Researcher: This site on the PLC-beta PH domain-containing protein from Clupeocephala mixes charged and hydrophobic side chains on helices with polar loop residues. How does a nanobody cover the greasy parts while giving the polar groups partners?

The target is MASAQPGVHALKLQPPSVSHTLRTGSNFIKWDEDLSTVTPVTLCVDPHGFYLYWTDQNKETELLELTLIKDVRTGRNTKTPKEAKLRELLDVGNLVGRLENRMVTVVTALDLVNINQLNFIATQEDEAKLWCEALFSLSSNLLSHNLSRDQSLLKILMTLGL

The starting nanobody is QVQLVESGGGLVQAGGSLRLSCAASGFTENIVEMAWYRQAPGKEREWVAAIALRSNYRKYADSVKGRFTISRDNAKNTVYLQMNSLKPEDTAVYYCYVGLYRDYWGQGTQVTVSA

Computed backbone of the complex, before any changes:
């Protein structure tokens, strides 16, 4: 249970809000640095604010719990593909910005040892900037309020009469 | 106290124009994106347009592309919706929306487009 200050429990129990662009989704290219591959995906956040998820061309979907997100980066704080073939492929059809400014890097951590990065390349710099800011804000607010985790517990407690 | 205040609605003839405004105040967190939604009688609320507040990223529903333009004035924490070539099917209550850790809706402004 999250209990930060007096009055936190006075808020209605509501799912966390997800901004419009995040819930409707955007087209990205997911870059796997270890495999040196790129995959077109549609990146979304579920409307209840539990998961970041992406769906590839084979309709296969992967999920990441938002609470695992520790940072979201764009611009000079991101890695970009160094291989000339990948950079050329990623610049085809992109007329609206530099690759690093189109990068959205999601930093996840299960613990101090298991730190991972997911790299999503937007079609334009302005889109990457919006996603980076919105996703970081959402994940930071979830840590503050932890509402999504408490909803399942509250339902169980209400069912048991506790 | 958080407020979203819409203005600029009214009655207009088909083919006419209106400009809606939404002023945001009382937010302690930085607003990332603002959007317009609308709801016609007997229909579900539908999205119309969205704008990022710190970049030039903008989106429009297909039904309004080319006719509506969303813009912002960050000094006033205000977004605008310029509605041109209005049609009777644009008749609705228009709501301003901010999604942070919870939903924030304005009270809405009525737009009525007469034939």
């Amino acid at each position: 249970m999250a209990s930060a200050q007096p009055g936190v429990h006075a808020l209605k129990l509501q799912p966390p809000s997800v901004s419009h662009t995040l819930r409707t989704g955007s087209n990205f290219i997911k870059w796997d640095e270890d495999l040196s591959t790129v995959t077109p995906v549609t990146l979304c956040v579920d409307p209840h604010g539990f998961y970041l998820y992406w769906t590839d061309q084979n309709k296969e979907t992967e999920l990441l719990e938002l609470t695992l997100i520790k940072d979201v980066r764009t611009g000079r704080n991101t890695k970009t593909p160094k291989e000339a073939k990948l950079r050329e492929l990623l610049d085809v059809g992109n007329l609206v910005g530099r690759l690093e400014n189109r990068m959205v890097t999601v930093v996840t951590a299960l613990d101090l040892v298991n730190i991972n990065q997911l790299n999503f390349i937007a079609t334009q710099e302005d889109e990457a900037k919006l996603w980076c800011e919105a996703l970081f804000s959402l994940s930071s607010n979830l840590l503050s309020h932890n509402l999504s985790r408490d909803q399942s517990l509250l339902k169980i407690l209400m069912t048991l009469g506790l | 106290q958080v407020q979203l205040v819409e203005s600029g609605g009214g009655l207009v003839q088909a083919g006419g124009s209106l400009r809606l405004s939404c002023a945001a105040s009382g937010f302690t967190e930085n607003i990332v994106e603002m959007a317009w939604y609308r709801q016609a009688p007997g229909k579900e609320r539908e999205w119309v347009a969205a704008i990022a507040l710190r970049s030039n990223y903008r989106k429009y529903a297909d039904s309004v592309k080319g006719r509506f333009t969303i813009s912002r004035d960050n000094a006033k924490n205000t977004v605008y919706l310029q509605m041109n070539s209005l049609k009777p099917e644009d008749t609705a209550v228009y709501y301003c929306y901010v999604g942070l850790y919870r939903d924030y809706w304005g009270q809405g402004t009525q737009v009525t487009v007469s034939a």

Modeller: That depends on each side chain's fit. Every structure and every gain, loss or tie here is computed, not measured. Numbering runs sequentially along each chain, not by an antibody scheme, and the baseline is the best design so far.

Researcher: The binder's Val32, in CDR1, rests against the target's Glu133 and Ala134. Tell me plainly whether valine 32 to isoleucine helps or harms predicted binding.

Modeller: Neither, really. Isoleucine meets the same residues, so its extra carbon apparently adds little. Valine stays.

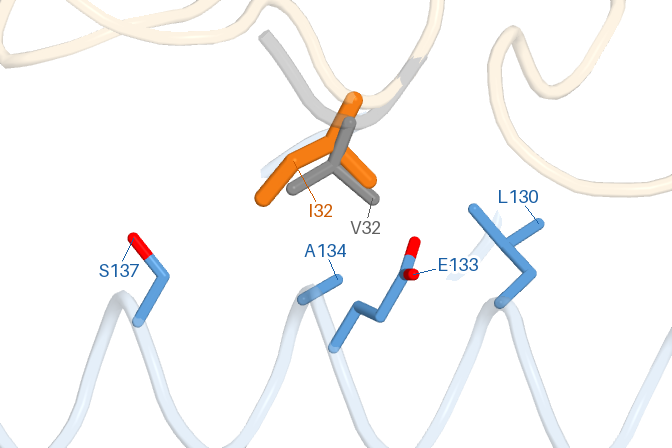
Valine 32 to isoleucine near Glu133 and Ala134, with the old side chain gray, the new one orange and target residues blue. The close-ups each come from a single predicted structure, whose polar contacts are dashed; only those that persist from model to model count as bonds in the text.

Researcher: In CDR3, Tyr101 lies against the target's Asn141 and His145. Would ordering tyrosine 101 to isoleucine give me a better binder?

Modeller: No, an equivalent one is predicted, so the baseline stands. Isoleucine keeps Asn141, loses His145 and forms a backbone-to-backbone hydrogen bond with the target's Ser17. The ring seems dispensable.

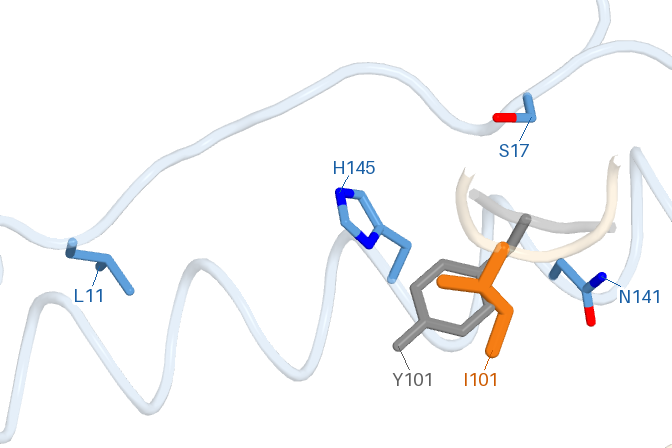
Tyrosine 101 to isoleucine, with the target's Ser17, Asn141 and His145.

Researcher: True or false: changing that same tyrosine 101 to histidine strengthens binding.

Modeller: False; predicted binding is essentially unchanged, and tyrosine stays. Histidine leaves Asn141 and His145 and only grazes the target's Pro15, Pro16 and Ser17, suggesting the original packing is worth little.

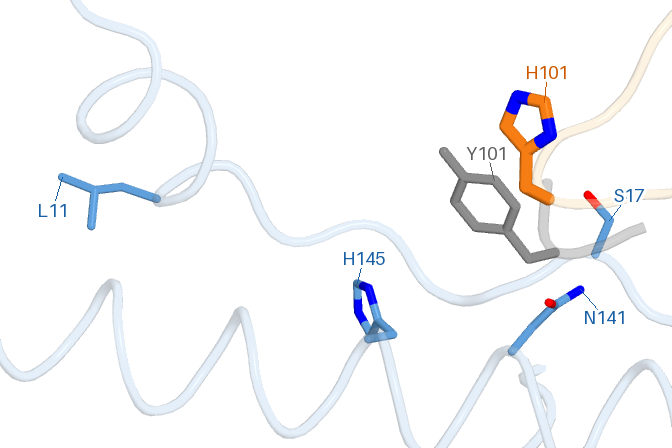
Tyrosine 101 to histidine, with the target's Ser17, Asn141 and His145.

Researcher: If we introduced tyrosine 101 to aspartate instead, should we expect the binder to improve?

Modeller: Yes, improvement is expected, and this becomes the baseline. Aspartate merely brushes the same target stretch, but the binder's Leu100 and Arg102 gain backbone hydrogen bonds to Ser17, while its Tyr97 loses its bond there. The binder's Glu33 trades a bond with the target's Thr21 backbone for one with Ser19. CDR3 may settle better, though aspartate's own contacts don't explain the gain.

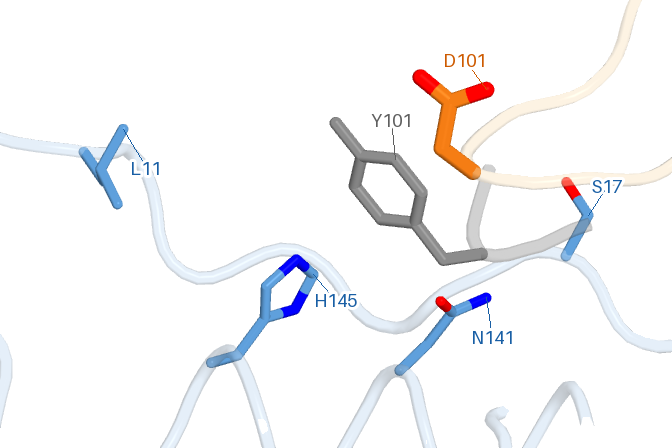
Tyrosine 101 to aspartate, with the target's Ser17, Asn141 and His145.

Researcher: Ser55, in CDR2, hydrogen-bonds to the target's Asp126 backbone and sits against Asp126 and Lys129. What's the binding outcome of serine 55 to tyrosine?

Modeller: A predicted reduction, so serine stays. Tyrosine reaches the target's Leu130 and hydrogen-bonds to Glu133, but the Asp126 bond goes, as does the binder's Arg54 backbone bond to Lys129. The ring probably crowds CDR2 against the helix.

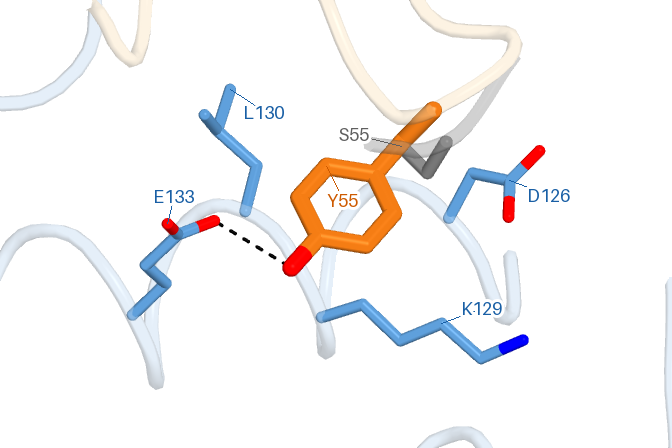
Serine 55 to tyrosine, with the target's Asp126, Lys129, Leu130 and Glu133.

Researcher: Neighbouring Arg54 has that backbone bond and a salt bridge with the target's Glu133. Does arginine 54 to tyrosine help or harm?

Modeller: It harms predicted binding, and arginine stays. Tyrosine keeps the backbone bond and still touches Glu133, but a neutral ring cannot form the salt bridge, which likely explains the decline.

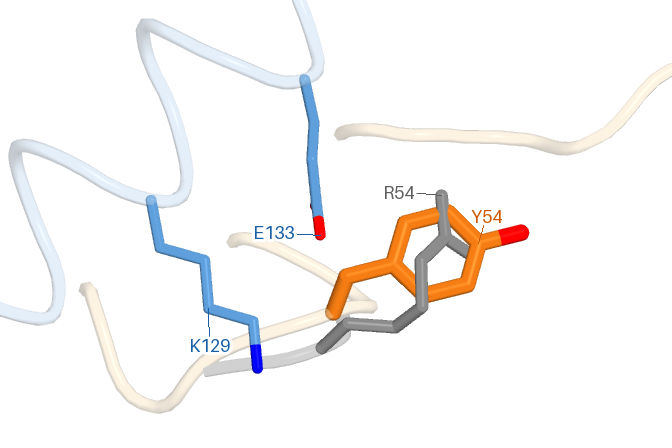
Arginine 54 to tyrosine, with the target's Lys129 and Glu133.

Researcher: Tyr57, also in CDR2, covers the target's Gln124, Asp126, Glu127 and Leu130. Would ordering tyrosine 57 to phenylalanine give me a better binder?

Modeller: No, the prediction is an equivalent binder, so tyrosine remains. Phenylalanine covers the same patch plus the target's Thr21. The hydroxyl seems optional in this baseline.

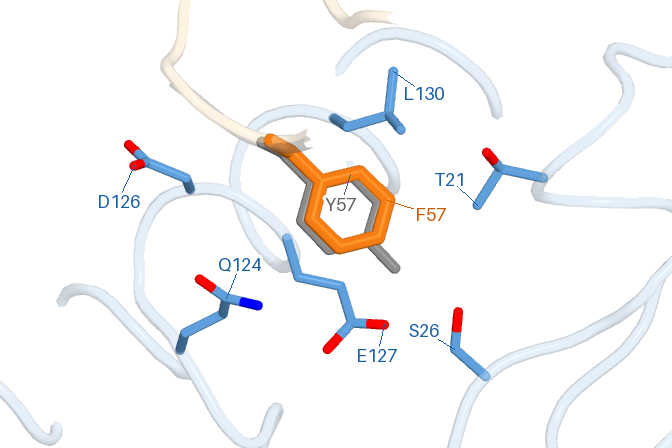
Tyrosine 57 to phenylalanine, with the target's Thr21, Gln124, Asp126, Glu127 and Leu130.

Researcher: Back to Ser55 and its bond to the target's Asp126. True or false: serine 55 to threonine strengthens binding.

Modeller: False; modelled binding gets weaker, and serine stays. Threonine still touches Asp126 and Lys129 but loses the hydrogen bond, and the binder's Arg54 and Asn56 lose their backbone bonds to the target. Even a branching methyl may be too much here.

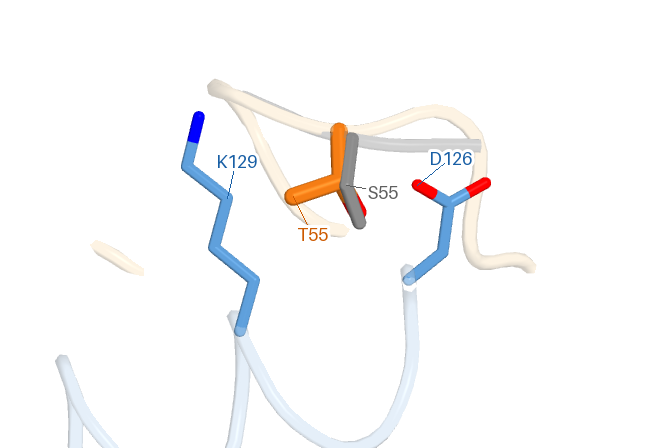
Serine 55 to threonine, with the target's Asp126 and Lys129.

Researcher: Ala50, in CDR2, has no steady contact with the target. With alanine 50 to proline, should we expect improvement?

Modeller: Yes, improvement is expected, and proline joins the baseline. Both it and the binder's Ala35 now meet the target's His20. The binder's Glu33 and Tyr97 gain hydrogen bonds to the backbones of Thr21 and Val18 respectively, although its Lys59 loses one to Thr24. Proline's compact ring plausibly completes a seat for His20.

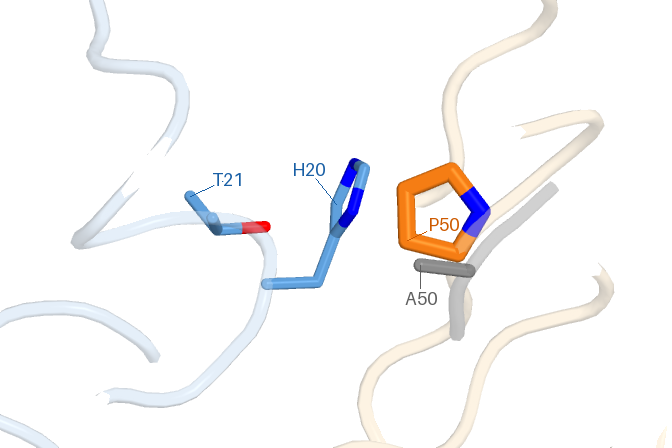
Alanine 50 to proline, with the target's His20 and Thr21.

Researcher: Gly99, in CDR3, only skims the target's Ser17 and Ser19. What's the outcome of glycine 99 to tyrosine?

Modeller: A reduction in predicted binding, so glycine stays. Tyrosine lies along Ser17, Val18 and Ser19 and bonds to the Ser17 backbone. However, the binder's Tyr97 switches its bond from Val18 to His20, Ala35 leaves His20, and Glu33 leaves Leu130. The bulk seems to unsettle the surrounding interface.

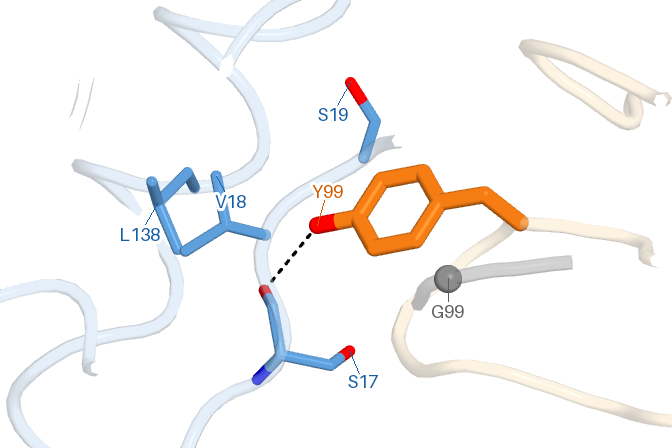
Glycine 99 to tyrosine, with the target's Ser17, Val18 and Ser19.

Researcher: Tyr57 still covers the target's patch around Glu127 and Leu130. Does tyrosine 57 to asparagine help or harm?

Modeller: It harms predicted binding severely, and tyrosine stays. The variant has no reliable placement on the target, so there are no contacts to interpret. Since phenylalanine is tolerated, the broad aromatic surface is probably what matters.

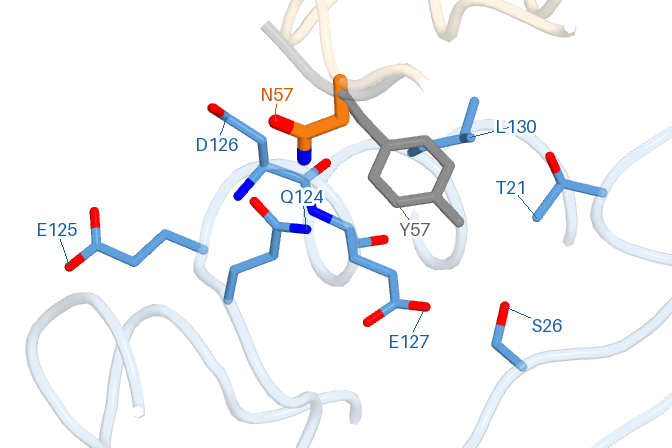
Tyrosine 57 to asparagine, overlaid on the baseline's pose, with the target's Gln124, Asp126, Glu127 and Leu130.

Researcher: Pro50 touches the target's His20, while CDR3's Asp103 bonds to Ser17 through side chain and backbone. Would ordering proline 50 to leucine with aspartate 103 to serine give me a better binder?

Modeller: No, a worse one is predicted, and neither mutation is kept. Leucine still touches His20 and serine bonds to Ser17, but the backbone bond disappears. The binder's Ala35 also loses His20, Tyr97 loses Val18, and Glu33 loses Leu130. The fit may loosen, but this trial cannot apportion blame.

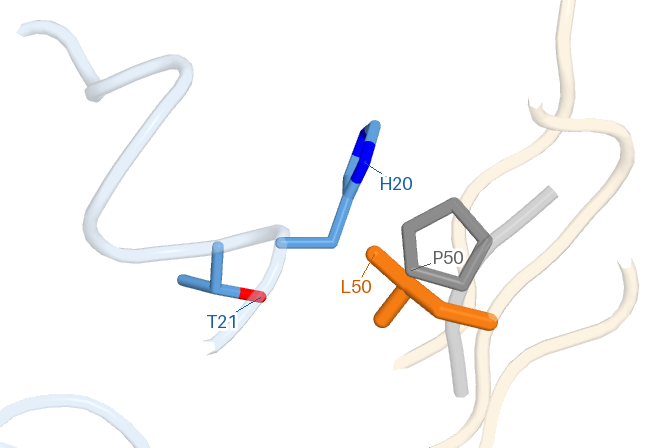
Proline 50 to leucine, with the target's His20 and Thr21.

Researcher: CDR2's Asn56 bonds through its backbone to the target's Asp126, and Gly99 still skims Ser17 and Ser19. True or false: asparagine 56 to glycine with glycine 99 to serine strengthens binding.

Modeller: True, predicted binding improves, and both enter the baseline. Ser99 hydrogen-bonds to Ser17 and the Ser19 backbone. Gly56 gives up the Asp126 bond and the binder's Arg54 loses its bond to Lys129, but Tyr57 gains one to Glu127. A small hydroxyl may suit the polar loop, and glycine may relax CDR2; neither mutation can be credited alone.

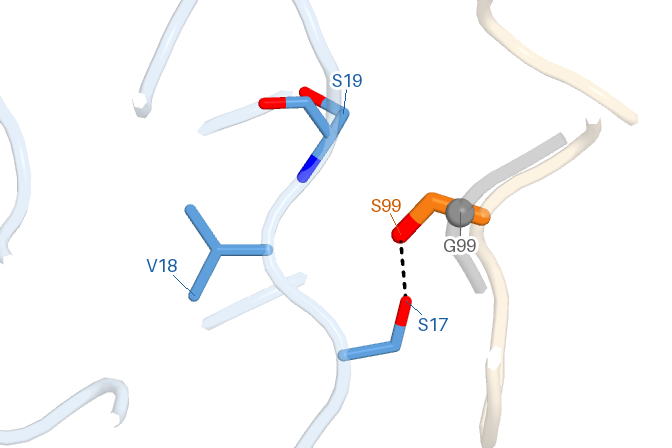
Glycine 99 to serine, with the target's Ser17, Val18 and Ser19.

Researcher: Ser55 still bonds to the target's Asp126 and touches Lys129. With serine 55 to alanine, should we expect improvement?

Modeller: No, expect no meaningful change; serine stays. Alanine drops the bond and nestles against the target's Lys129 and Leu130. Considering tyrosine and threonine on an earlier baseline, smallness seems more important than the hydroxyl.

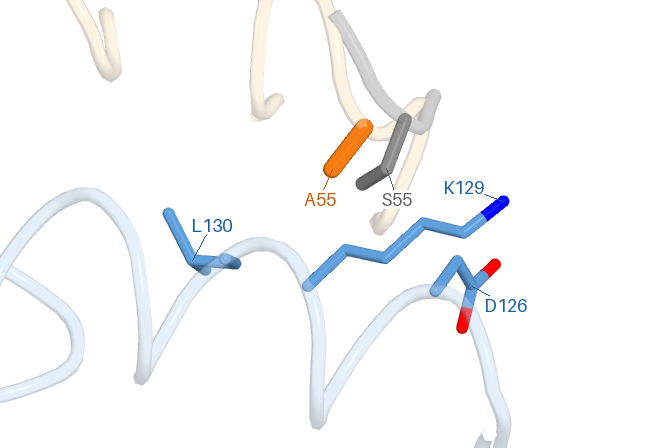
Serine 55 to alanine, with the target's Asp126, Lys129 and Leu130.

Researcher: CDR1's Ala35 now just grazes the target's His20, and Ser99 bonds to Ser17 and Ser19. What's the outcome of alanine 35 to tyrosine with serine 99 to tyrosine?

Modeller: A large predicted reduction, with no trustworthy bound arrangement, so neither is kept. Crowding is plausible, and Tyr99 already fares poorly alone, but Tyr35's share is unknown.

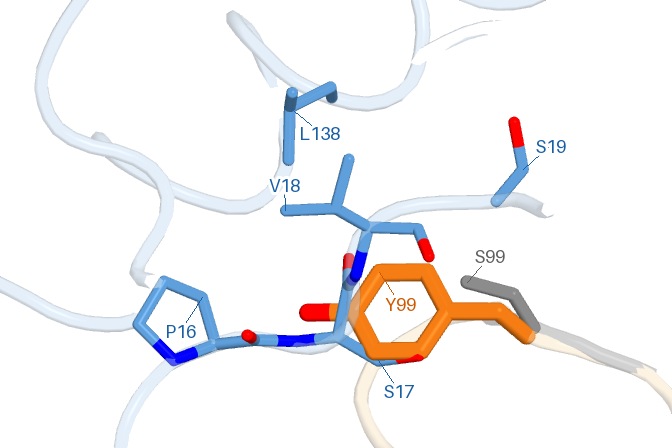
Serine 99 to tyrosine, overlaid on the baseline's pose, with the target's Ser17, Val18 and Ser19.

Researcher: Which design is best overall?

Modeller: The one carrying Pro50, Gly56, Ser99 and Asp101. It is predicted to bind far better than the start, with a confidently modelled interface.

Its sequence is QVQLVESGGGLVQAGGSLRLSCAASGFTENIVEMAWYRQAPGKEREWVAPIALRSGYRKYADSVKGRFTISRDNAKNTVYLQMNSLKPEDTAVYYCYVSLDRDYWGQGTQVTVSA

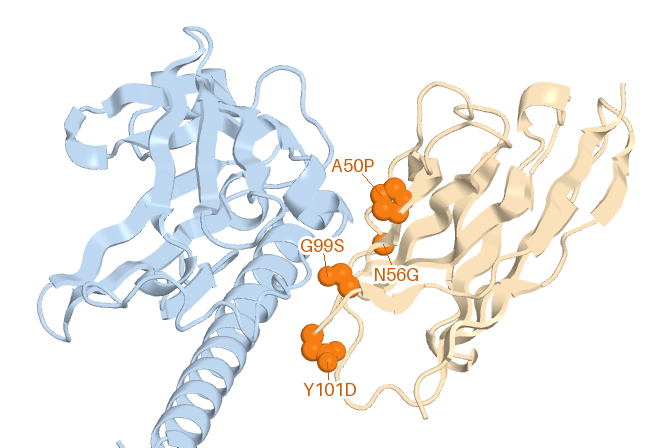
The final complex, with the target pale blue, the binder pale orange and side chains differing from the start as orange spheres.

Researcher: So what does this target want from a binder?

Modeller: Along the target's Asp126 to Ala134 helix, the predictions favor an aromatic ring at binder position 57, arginine at 54 to pair with Glu133, serine or alanine at 55, and valine or isoleucine at 32. Around the target's His20, they favor proline at 50, alongside Glu33, Tyr37 and Trp47, whose contacts go untested by mutation.

The target's Ser17 to Ser19 loop takes hydrogen bonds from the binder's Tyr97, Ser99 and Asp103, with Ser99 favored together with Gly56, and aspartate preferred nearby at 101. The predictions argue against losing the ring at 57 or the charge at 54, and against branching at 55 or bulky rings at 55 and 99, even when those rings add contacts of their own.